Side-chain choices for a minibinder against a Roseofilum HEAT repeat protein

The chemical problem at this site is that oily and polar surfaces lie close together. The target, a HEAT repeat domain-containing protein from Roseofilum, presents helices with leucine, valine and isoleucine side chains, bordered by glutamines, arginines and a glutamate. A binder has to cover the nonpolar part while accommodating the amides and charges around it. All structures and binding changes described here were computed by a predictive model, and none was measured.

Target sequence (possibly one domain of the protein): MLGYTRHQSPQIRQQVALALGQLAASCPLRSETERIISTLGSLSQDSSPLVREAAMTALGSIQSDQVLPYLQRGLNDAVSDVKKAASLALQHARHSQSPSSKPRSLWENRPGSGGMGE

Starting binder, a 72-residue minibinder: SSESSEEKIEKALIKVLRALEAIIKAPEDEFDDDIVDLIDRLIKDIDEEGDPPLKKVKKSLKNIKDLIKSAN

In silico complex, binder last:
């Protein structure tokens, strides 16, 4: 019952998570990105699935390898909406991290990189 | 000319970040009025510094304000 000690509405925490993702996705906040990821990481383990889902979406908008452990943990969440949000966020985070090598990883990681051959 | 619009936007967003952290850490009842006032000031700062990356943050801030007011 650890989550019961928070008095704030989960809807407020949900909106905070979304706002944090929007802040981190904004280019001017690069100096604060690690701090935002740490806060979203805590929210990704919130007692409310609404908050965890929002945290996954927000983490997915951030271009940093530091989000990956939280997103990967979300793939195993008990709530299907949270798992779905984590899966979508992982796709977004990985695509955003390949500036000059656009989706060759997707292409290359399919059976038979550059065709068939695997 | 000494401070770009990007730098002004970044300063406004850092203030928003600190406010969001305070909301998460604060007991709900102790900060309702102060947090609402802070959110209103942040929205005003966002409107003055401009756009477009800030529009989504402003929307979230308005939602948070409404939720805080309705929770009491």
């Amino acid at each position: 019952m650890l989550g019961y000690t928070r008095h704030q509405s989960p809807q407020i925490r949900q909106q905070v998570a979304l706002a944090l993702g929007q802040l981190a996705a904004s280019c001017p906040l690069r100096s604060e990105t690690e701090r935002i990821i740490s806060t979203l990481g805590s929210l990704s383990q919130d007692s409310s699935p609404l908050v965890r889902e929002a945290a996954m979406t927000a983490l997915g908008s951030i271009q940093s390898d530091q989000v990956l452990p939280y997103l990967q943990r979300g793939l195993n969440d008990a709530v299907s909406d949270v798992k779905k949000a984590a899966s979508l966020a992982l796709q977004h985070a990985r695509h955003s991290q390949s500036p000059s090598s656009k989706p060759r990883s997707l292409w290359e990681n399919r059976p038979g990189s550059g065709g068939m051959g695997e | 000319s000494s401070e770009s619009s990007e730098e002004k936007i970044e300063k406004a967003l850092i203030k928003v970040l600190r406010a969001l952290e305070a909301i998460i850490k604060a007991p709900e009842d102790e900060f309702d009025d102060d947090i609402v006032d802070l959110i209103d000031r942040l929205i005003k700062d966002i409107d003055e510094e401009g756009d477009p990356p800030l529009k989504k943050v402003k929307k979230s801030l308005k939602n948070i304000k409404d939720l805080i007011k309705s929770a009491n």

In the starting model, the binder's helix 1 laid L13, V16, L17, L20 and I24 across the nonpolar patch, while its R18 and E21 formed salt bridges with target E32 and R35. Binder helix 3 ran along target Q11, Q15, A19 and Q22. Each mutant was made from, and compared with, the best design so far, called the incumbent.

1. Carrying E10->D, the binder was predicted to bind about as well as the incumbent. Binder E10, in helix 1, had only grazed target L29, and the shorter aspartate settled against it with the same charge. That small adjustment at the rim apparently mattered little, and the starting design stayed.

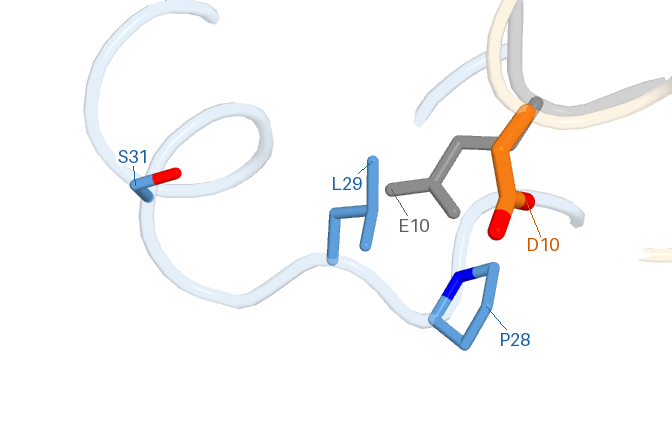
E10->D beside target P28, L29 and S31, with the old side chain gray, the new one orange and target residues blue. Here and below, any dashes link polar atoms that lie close in one sampled model; the discussion ignores those that don't recur across predictions.

2. D29->Y/P53->S likely favored complex formation. Binder loop residue D29 had no steady partner, and the tyrosine only brushed target R6. In binder helix 3, P53 had rested on target S26, a contact the serine gave up. These contacts do not explain the gain, and neither replacement can be credited alone. The pair became part of the incumbent.

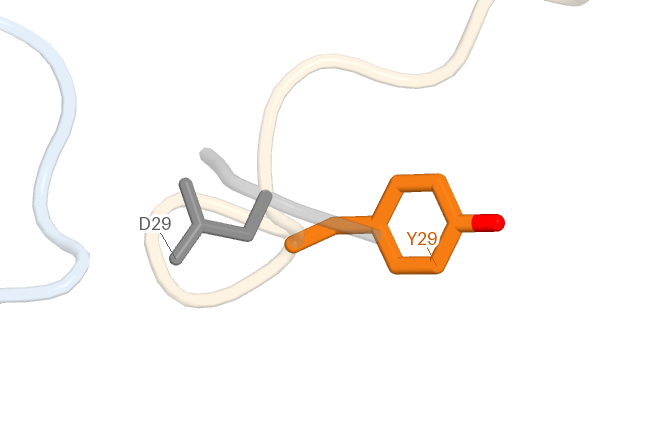
D29->Y, with no target residue near enough to be drawn.

3. In the I23->N/E28->Q mutant, the modelled interaction was greatly weakened. Binder I23, in helix 1, had made a backbone hydrogen bond to target Q8, which the asparagine merely skimmed. Binder loop residue E28 had leaned on target R6, whereas the glutamine only grazed target H7 and Q8. The pose shifted, and binder V16 and L20 lost target L23 and A19, respectively. Either replacement may have loosened this end of the interface, and both were dropped.

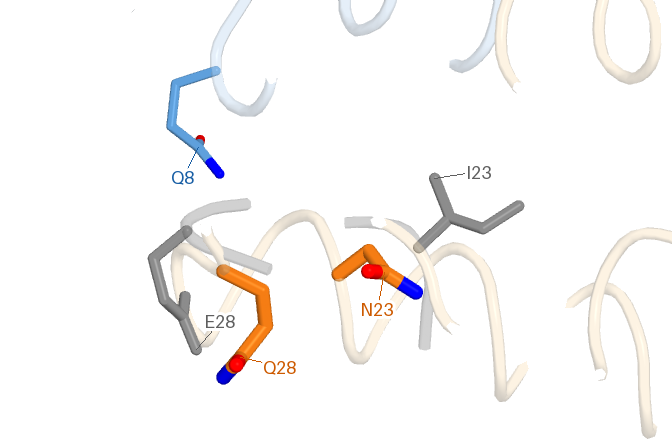
I23->N/E28->Q near target Q8, with the old binder laid onto the new pose.

4. With L20->T/I24->W, predicted binding fell far below the incumbent's. In helix 1, threonine kept binder L20's contacts with target V16 and L20 but lost target A19. Tryptophan left target R13 and reached target T39, S42 and L43. The pose moved, taking binder L13 and V16 off target L23. A small polar group in the patch, a bulky ring beside it, or both probably spoiled the fit, so the pair was discarded.

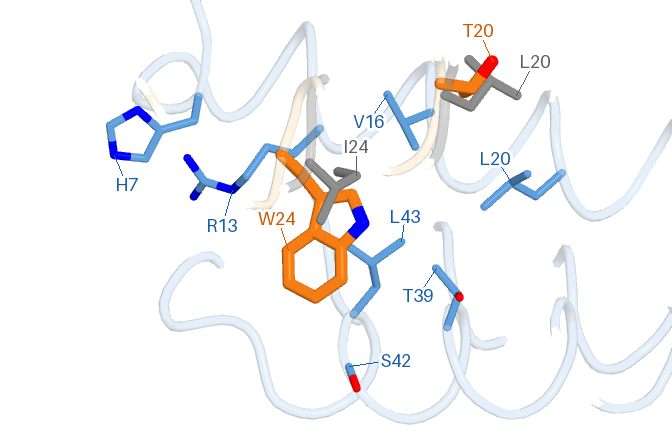
L20->T/I24->W among target H7, R13, V16, L20, T39, S42 and L43.

5. V57->I was predicted to favor complex formation. This helix 3 position touched target Q22 and L23 before and after, although its backbone hydrogen bond to Q22 disappeared and binder N63 let go of target Q15. Isoleucine's extra carbon plausibly filled the space beside target L23 better, outweighing the polar losses. The replacement was carried forward.

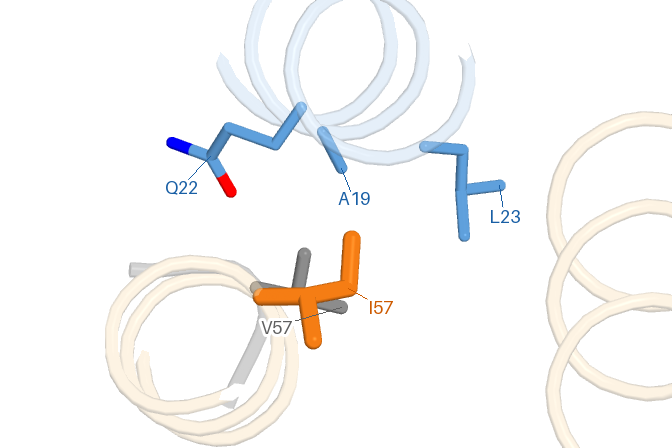
V57->I next to target A19, Q22 and L23.

6. In the V16->I/P27->S mutant, the computed interaction was weakened. Binder V16, in helix 1, had sat against target L23, but the larger isoleucine found no steady contact, and binder S60 lost target A19. Binder loop position 27 had no steady partner as either proline or serine. Poor fit at 16 or a floppier loop could be responsible. Neither replacement was kept.

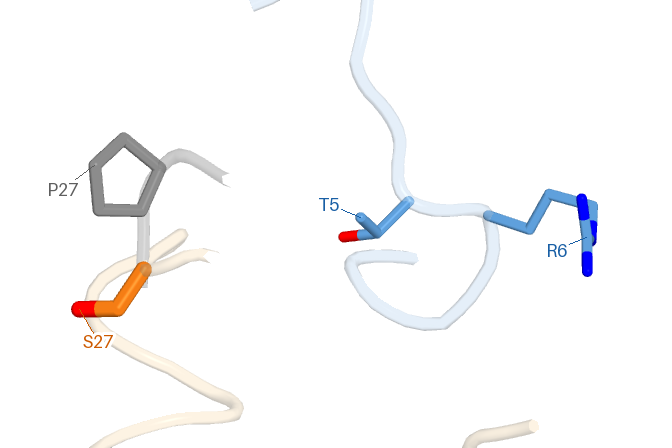
P27->S near target T5 and R6.

7. Carrying L17->N/A26->L, the binder was expected to bind worse than the incumbent. Binder L17, in helix 1, had contacted target L23, E32 and I36. Asparagine stayed by L23 and I36 and hydrogen-bonded to E32, while binder loop position 26 remained out of contact. Placing an amide against oily side chains may have cost more than the bond repaid, though the replacements were not tested separately. The incumbent stood.

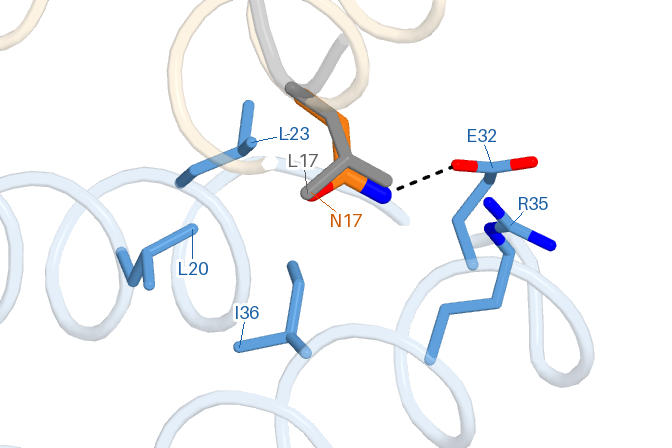
L17->N among target L20, L23, E32, R35 and I36.

8. V16->G likely disfavored complex formation by a wide margin. The binder's valine had touched target L23, but with glycine the model could not place the binder reliably, so no new contacts can be described. Glycine removes the side chain and tends to destabilize helices, and both effects may have contributed. Valine stayed.

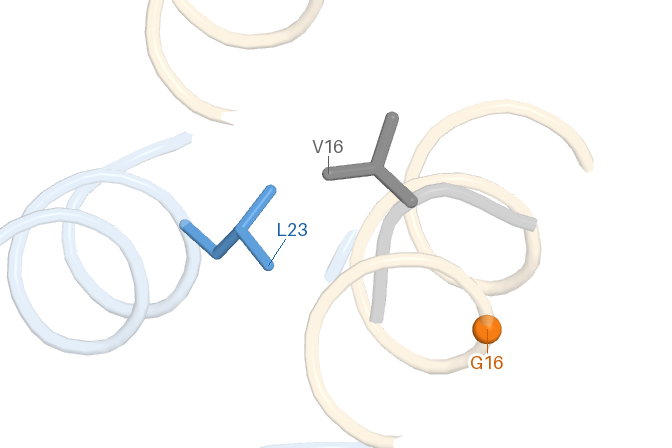
V16->G near target L23, with the mutant laid onto the earlier design's pose.

9. In the S60->T mutant, the predicted interaction was preserved. Binder S60, in helix 3, had touched target A19 and hydrogen-bonded to target Q22. Threonine did the same and also reached target Q15 and L18, while binder N63 regained its bond to Q15. There was evidently room for a methyl group, but with no clear benefit it was not adopted.

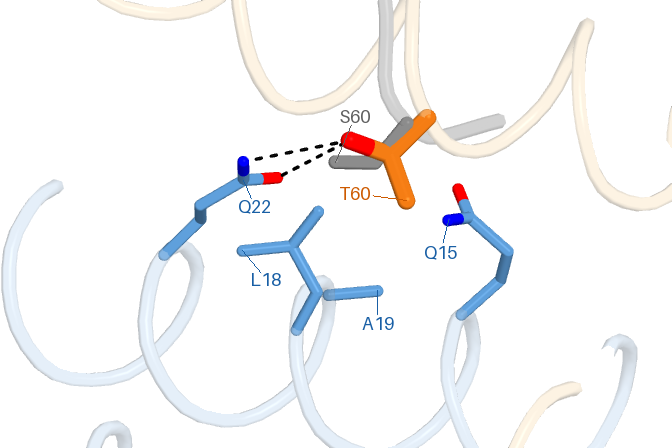
S60->T facing target Q15, L18, A19 and Q22.

10. With V16->A, the binder was predicted to bind worse than the incumbent and was set aside. Alanine still touched target L23, presumably burying less surface than valine. The penalty was milder than with glycine, and together with the isoleucine mutant this suggested that valine's size and shape suited the spot.

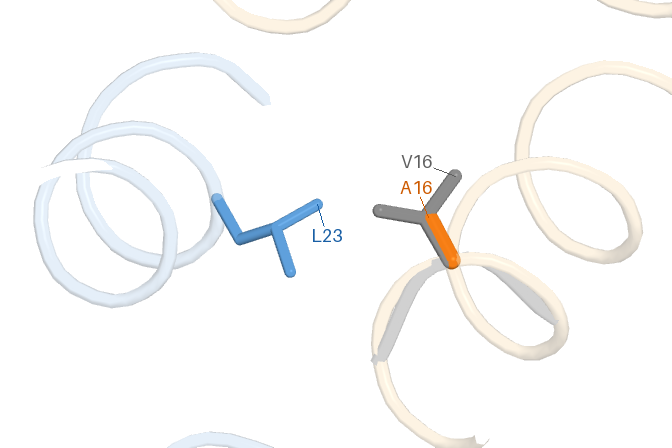
V16->A beside target L23.

11. E10->P/P27->R strongly disfavored complex formation in the model. Binder position 10 lost its contact with target L29, and the loop arginine found no steady partner. The pose shifted, and binder E21 no longer lay against target R35. Proline lacks the backbone NH that a helix needs, so distortion of helix 1 is plausible, but the arginine may share the blame. Both were dropped.

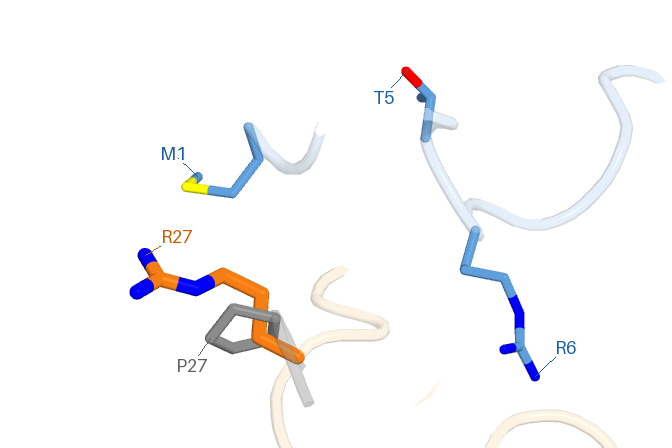
P27->R near target M1, T5 and R6.

12. In the Y29->H mutant, the computed interaction was essentially unchanged. Neither ring made steady contact from this binder loop position, although binder I14 picked up target L29. Tyrosine itself therefore seemed not to be essential, but it remained in the incumbent.

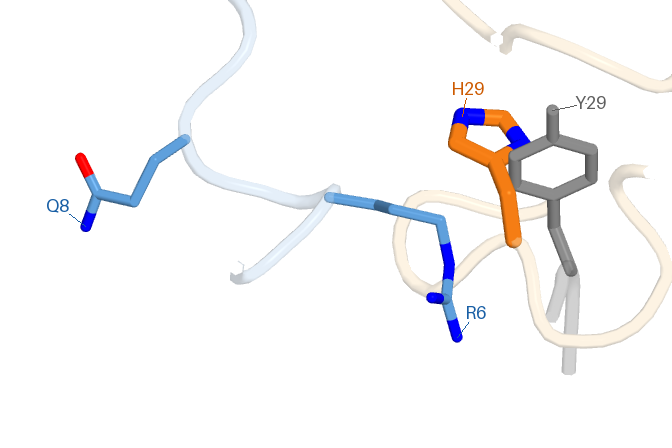
Y29->H near target R6 and Q8.

13. Carrying S60->R, the binder was expected to bind like the incumbent. Arginine retained the serine's contact with target A19 and its hydrogen bond to target Q22, and added a bond to target Q15 and contact with target L18. The position apparently had space for a long, positive side chain without rewarding it. Serine stayed.

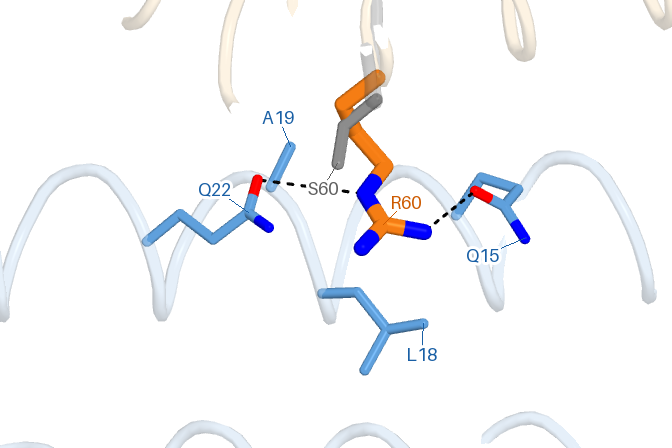
S60->R alongside target Q15, L18, A19 and Q22.

14. S60->E likely disfavored complex formation severely. Glutamate still touched target A19 and Q22, but its hydrogen bond went to target Q15 instead of Q22. Size alone seems an unlikely cause, since arginine fitted. Serine, threonine and arginine can all donate a hydrogen bond to Q22, whereas a carboxylate cannot and is costly to partly bury. The mutant was discarded.

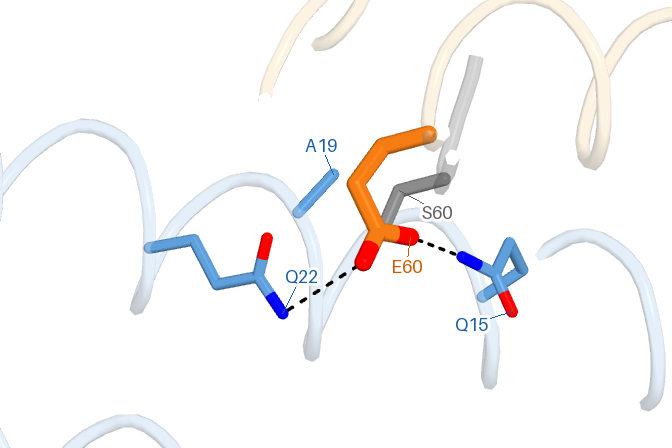
S60->E alongside target Q15, A19 and Q22.

15. In the L17->I/L20->H mutant, the modelled interaction was much weaker. Both helix 1 positions kept their partners, with isoleucine adding target C27 and histidine adding target L23. However, binder L13 lost target L23, and binder S60 lost both target A19 and its bond to Q22. A polar ring in the oily patch or altered branching at 17 may have displaced the neighboring contacts. Both leucines were retained.

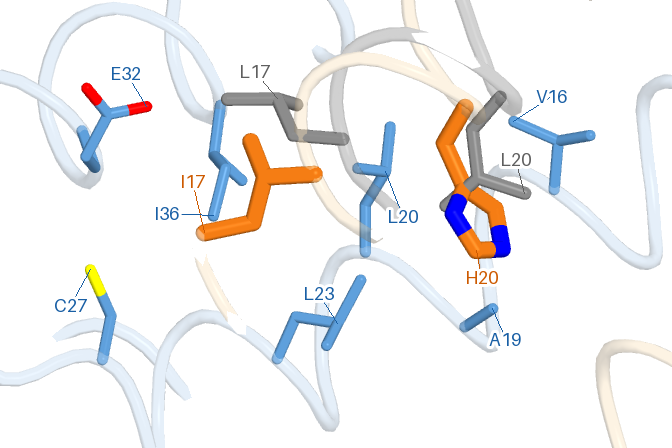
L17->I/L20->H against target V16, A19, L20, L23, C27, E32 and I36.

16. With R18->T/E21->Q, predicted binding matched the incumbent's. The helix 1 salt bridges to target E32 and R35 vanished, as did binder R18's proximity to the like-charged R35. Threonine hydrogen-bonded to target R35, and glutamine to target R35 and T39. Neutral polar groups, perhaps helped by relieved repulsion, seemed able to stand in for the charges. The incumbent was unchanged.

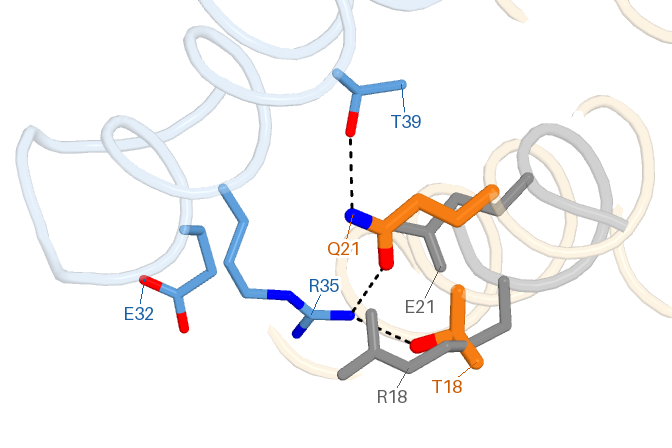
R18->T/E21->Q facing target E32, R35 and T39.

17. E10->N/F31->L was predicted to favor complex formation. Binder position 10 traded target L29 for P28, and binder I14 took up L29. In the binder's loop, F31 had lacked a steady partner, but leucine met target Q8. Nearby, binder E28 gained contact with target R6, including a hydrogen bond between their backbones. Better seating against the target's loops may explain the gain, though neither replacement was isolated. Both entered the incumbent.

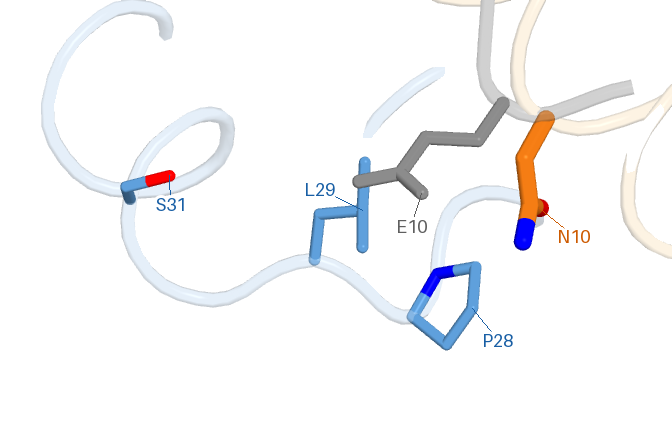
E10->N beside target P28, L29 and S31.

18. In the I24->V mutant, the expected interaction was preserved. Valine kept this helix 1 position's contacts with target R13, V16 and L43, although the backbone hydrogen bonds from binder 24 to target Q8 and from binder E28 to target R6 were lost. Retaining the nonpolar contacts was apparently enough, but isoleucine stayed.

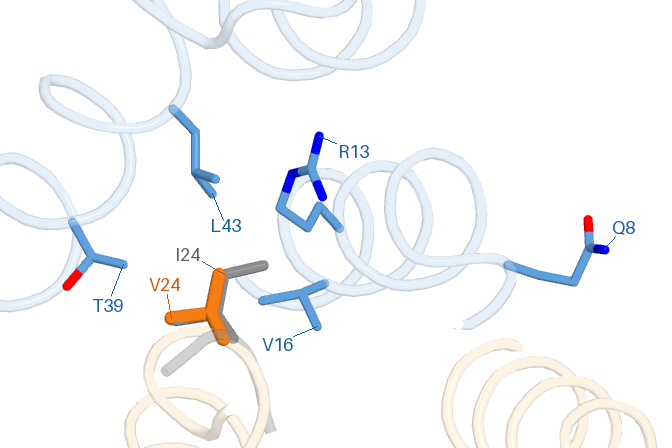
I24->V among target Q8, R13, V16, T39 and L43.

19. Carrying E21->I, the binder was predicted to bind far worse than the incumbent. Isoleucine lay against target R35 and T39 but could not replace the salt bridge to R35. Binder V16 and L20 also lost target L23 and A19, and binder E28 lost its backbone bond to target R6. Since glutamine had been tolerated alongside R18->T, the likely problem was leaving the target arginine without a polar partner here. Glutamate was kept.

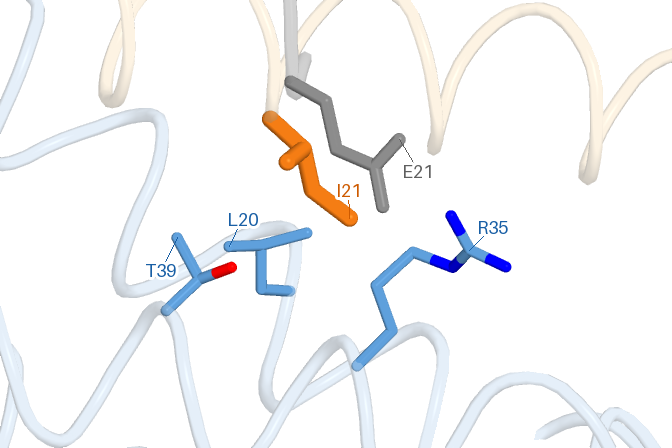
E21->I near target L20, R35 and T39.

The best design overall was mutant 17, which carried E10->N/D29->Y/F31->L/P53->S/V57->I. Its interface was confidently modelled, and its predicted binding was far better than the starting design's.

Final binder: SSESSEEKINKALIKVLRALEAIIKAPEYELDDDIVDLIDRLIKDIDEEGDPSLKKIKKSLKNIKDLIKSAN

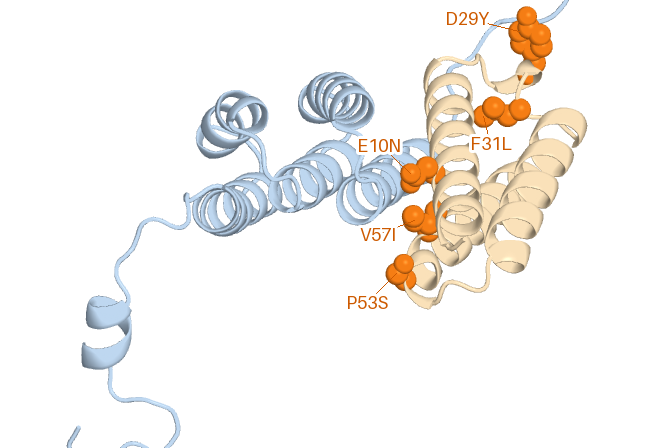
The final complex, with the target pale blue, the binder pale orange and side chains that differ from the start as orange spheres.

For this target, the predictions favored a closely fitted aliphatic core. Binder L13, V16, L17 and I57 gathered around target L23, with L17 also reaching target I36. Binder L20 covered target V16, A19 and L20, and binder I64 and L67 extended the surface toward target V16 and I12. Valine did best at binder position 16, isoleucine beat valine at 57, and either served at 24.

Around that core, the predictions favored a polar partner for target R35 at binder position 21 and a hydrogen-bond donor for target Q22 at 60, where serine, threonine and arginine were comparable. At the rim, they preferred N10 with L31, and Y29 with S53, each supported only as a pair.

The clearest things to avoid were shrinking binder V16, glutamate at 60 and isoleucine at 21. Paired replacements also cautioned against polar residues at 17, 20 or 23, tryptophan at 24 and proline at 10. Extra contacts alone often brought no predicted gain, and several of the worst mutants made new ones while disturbing the core.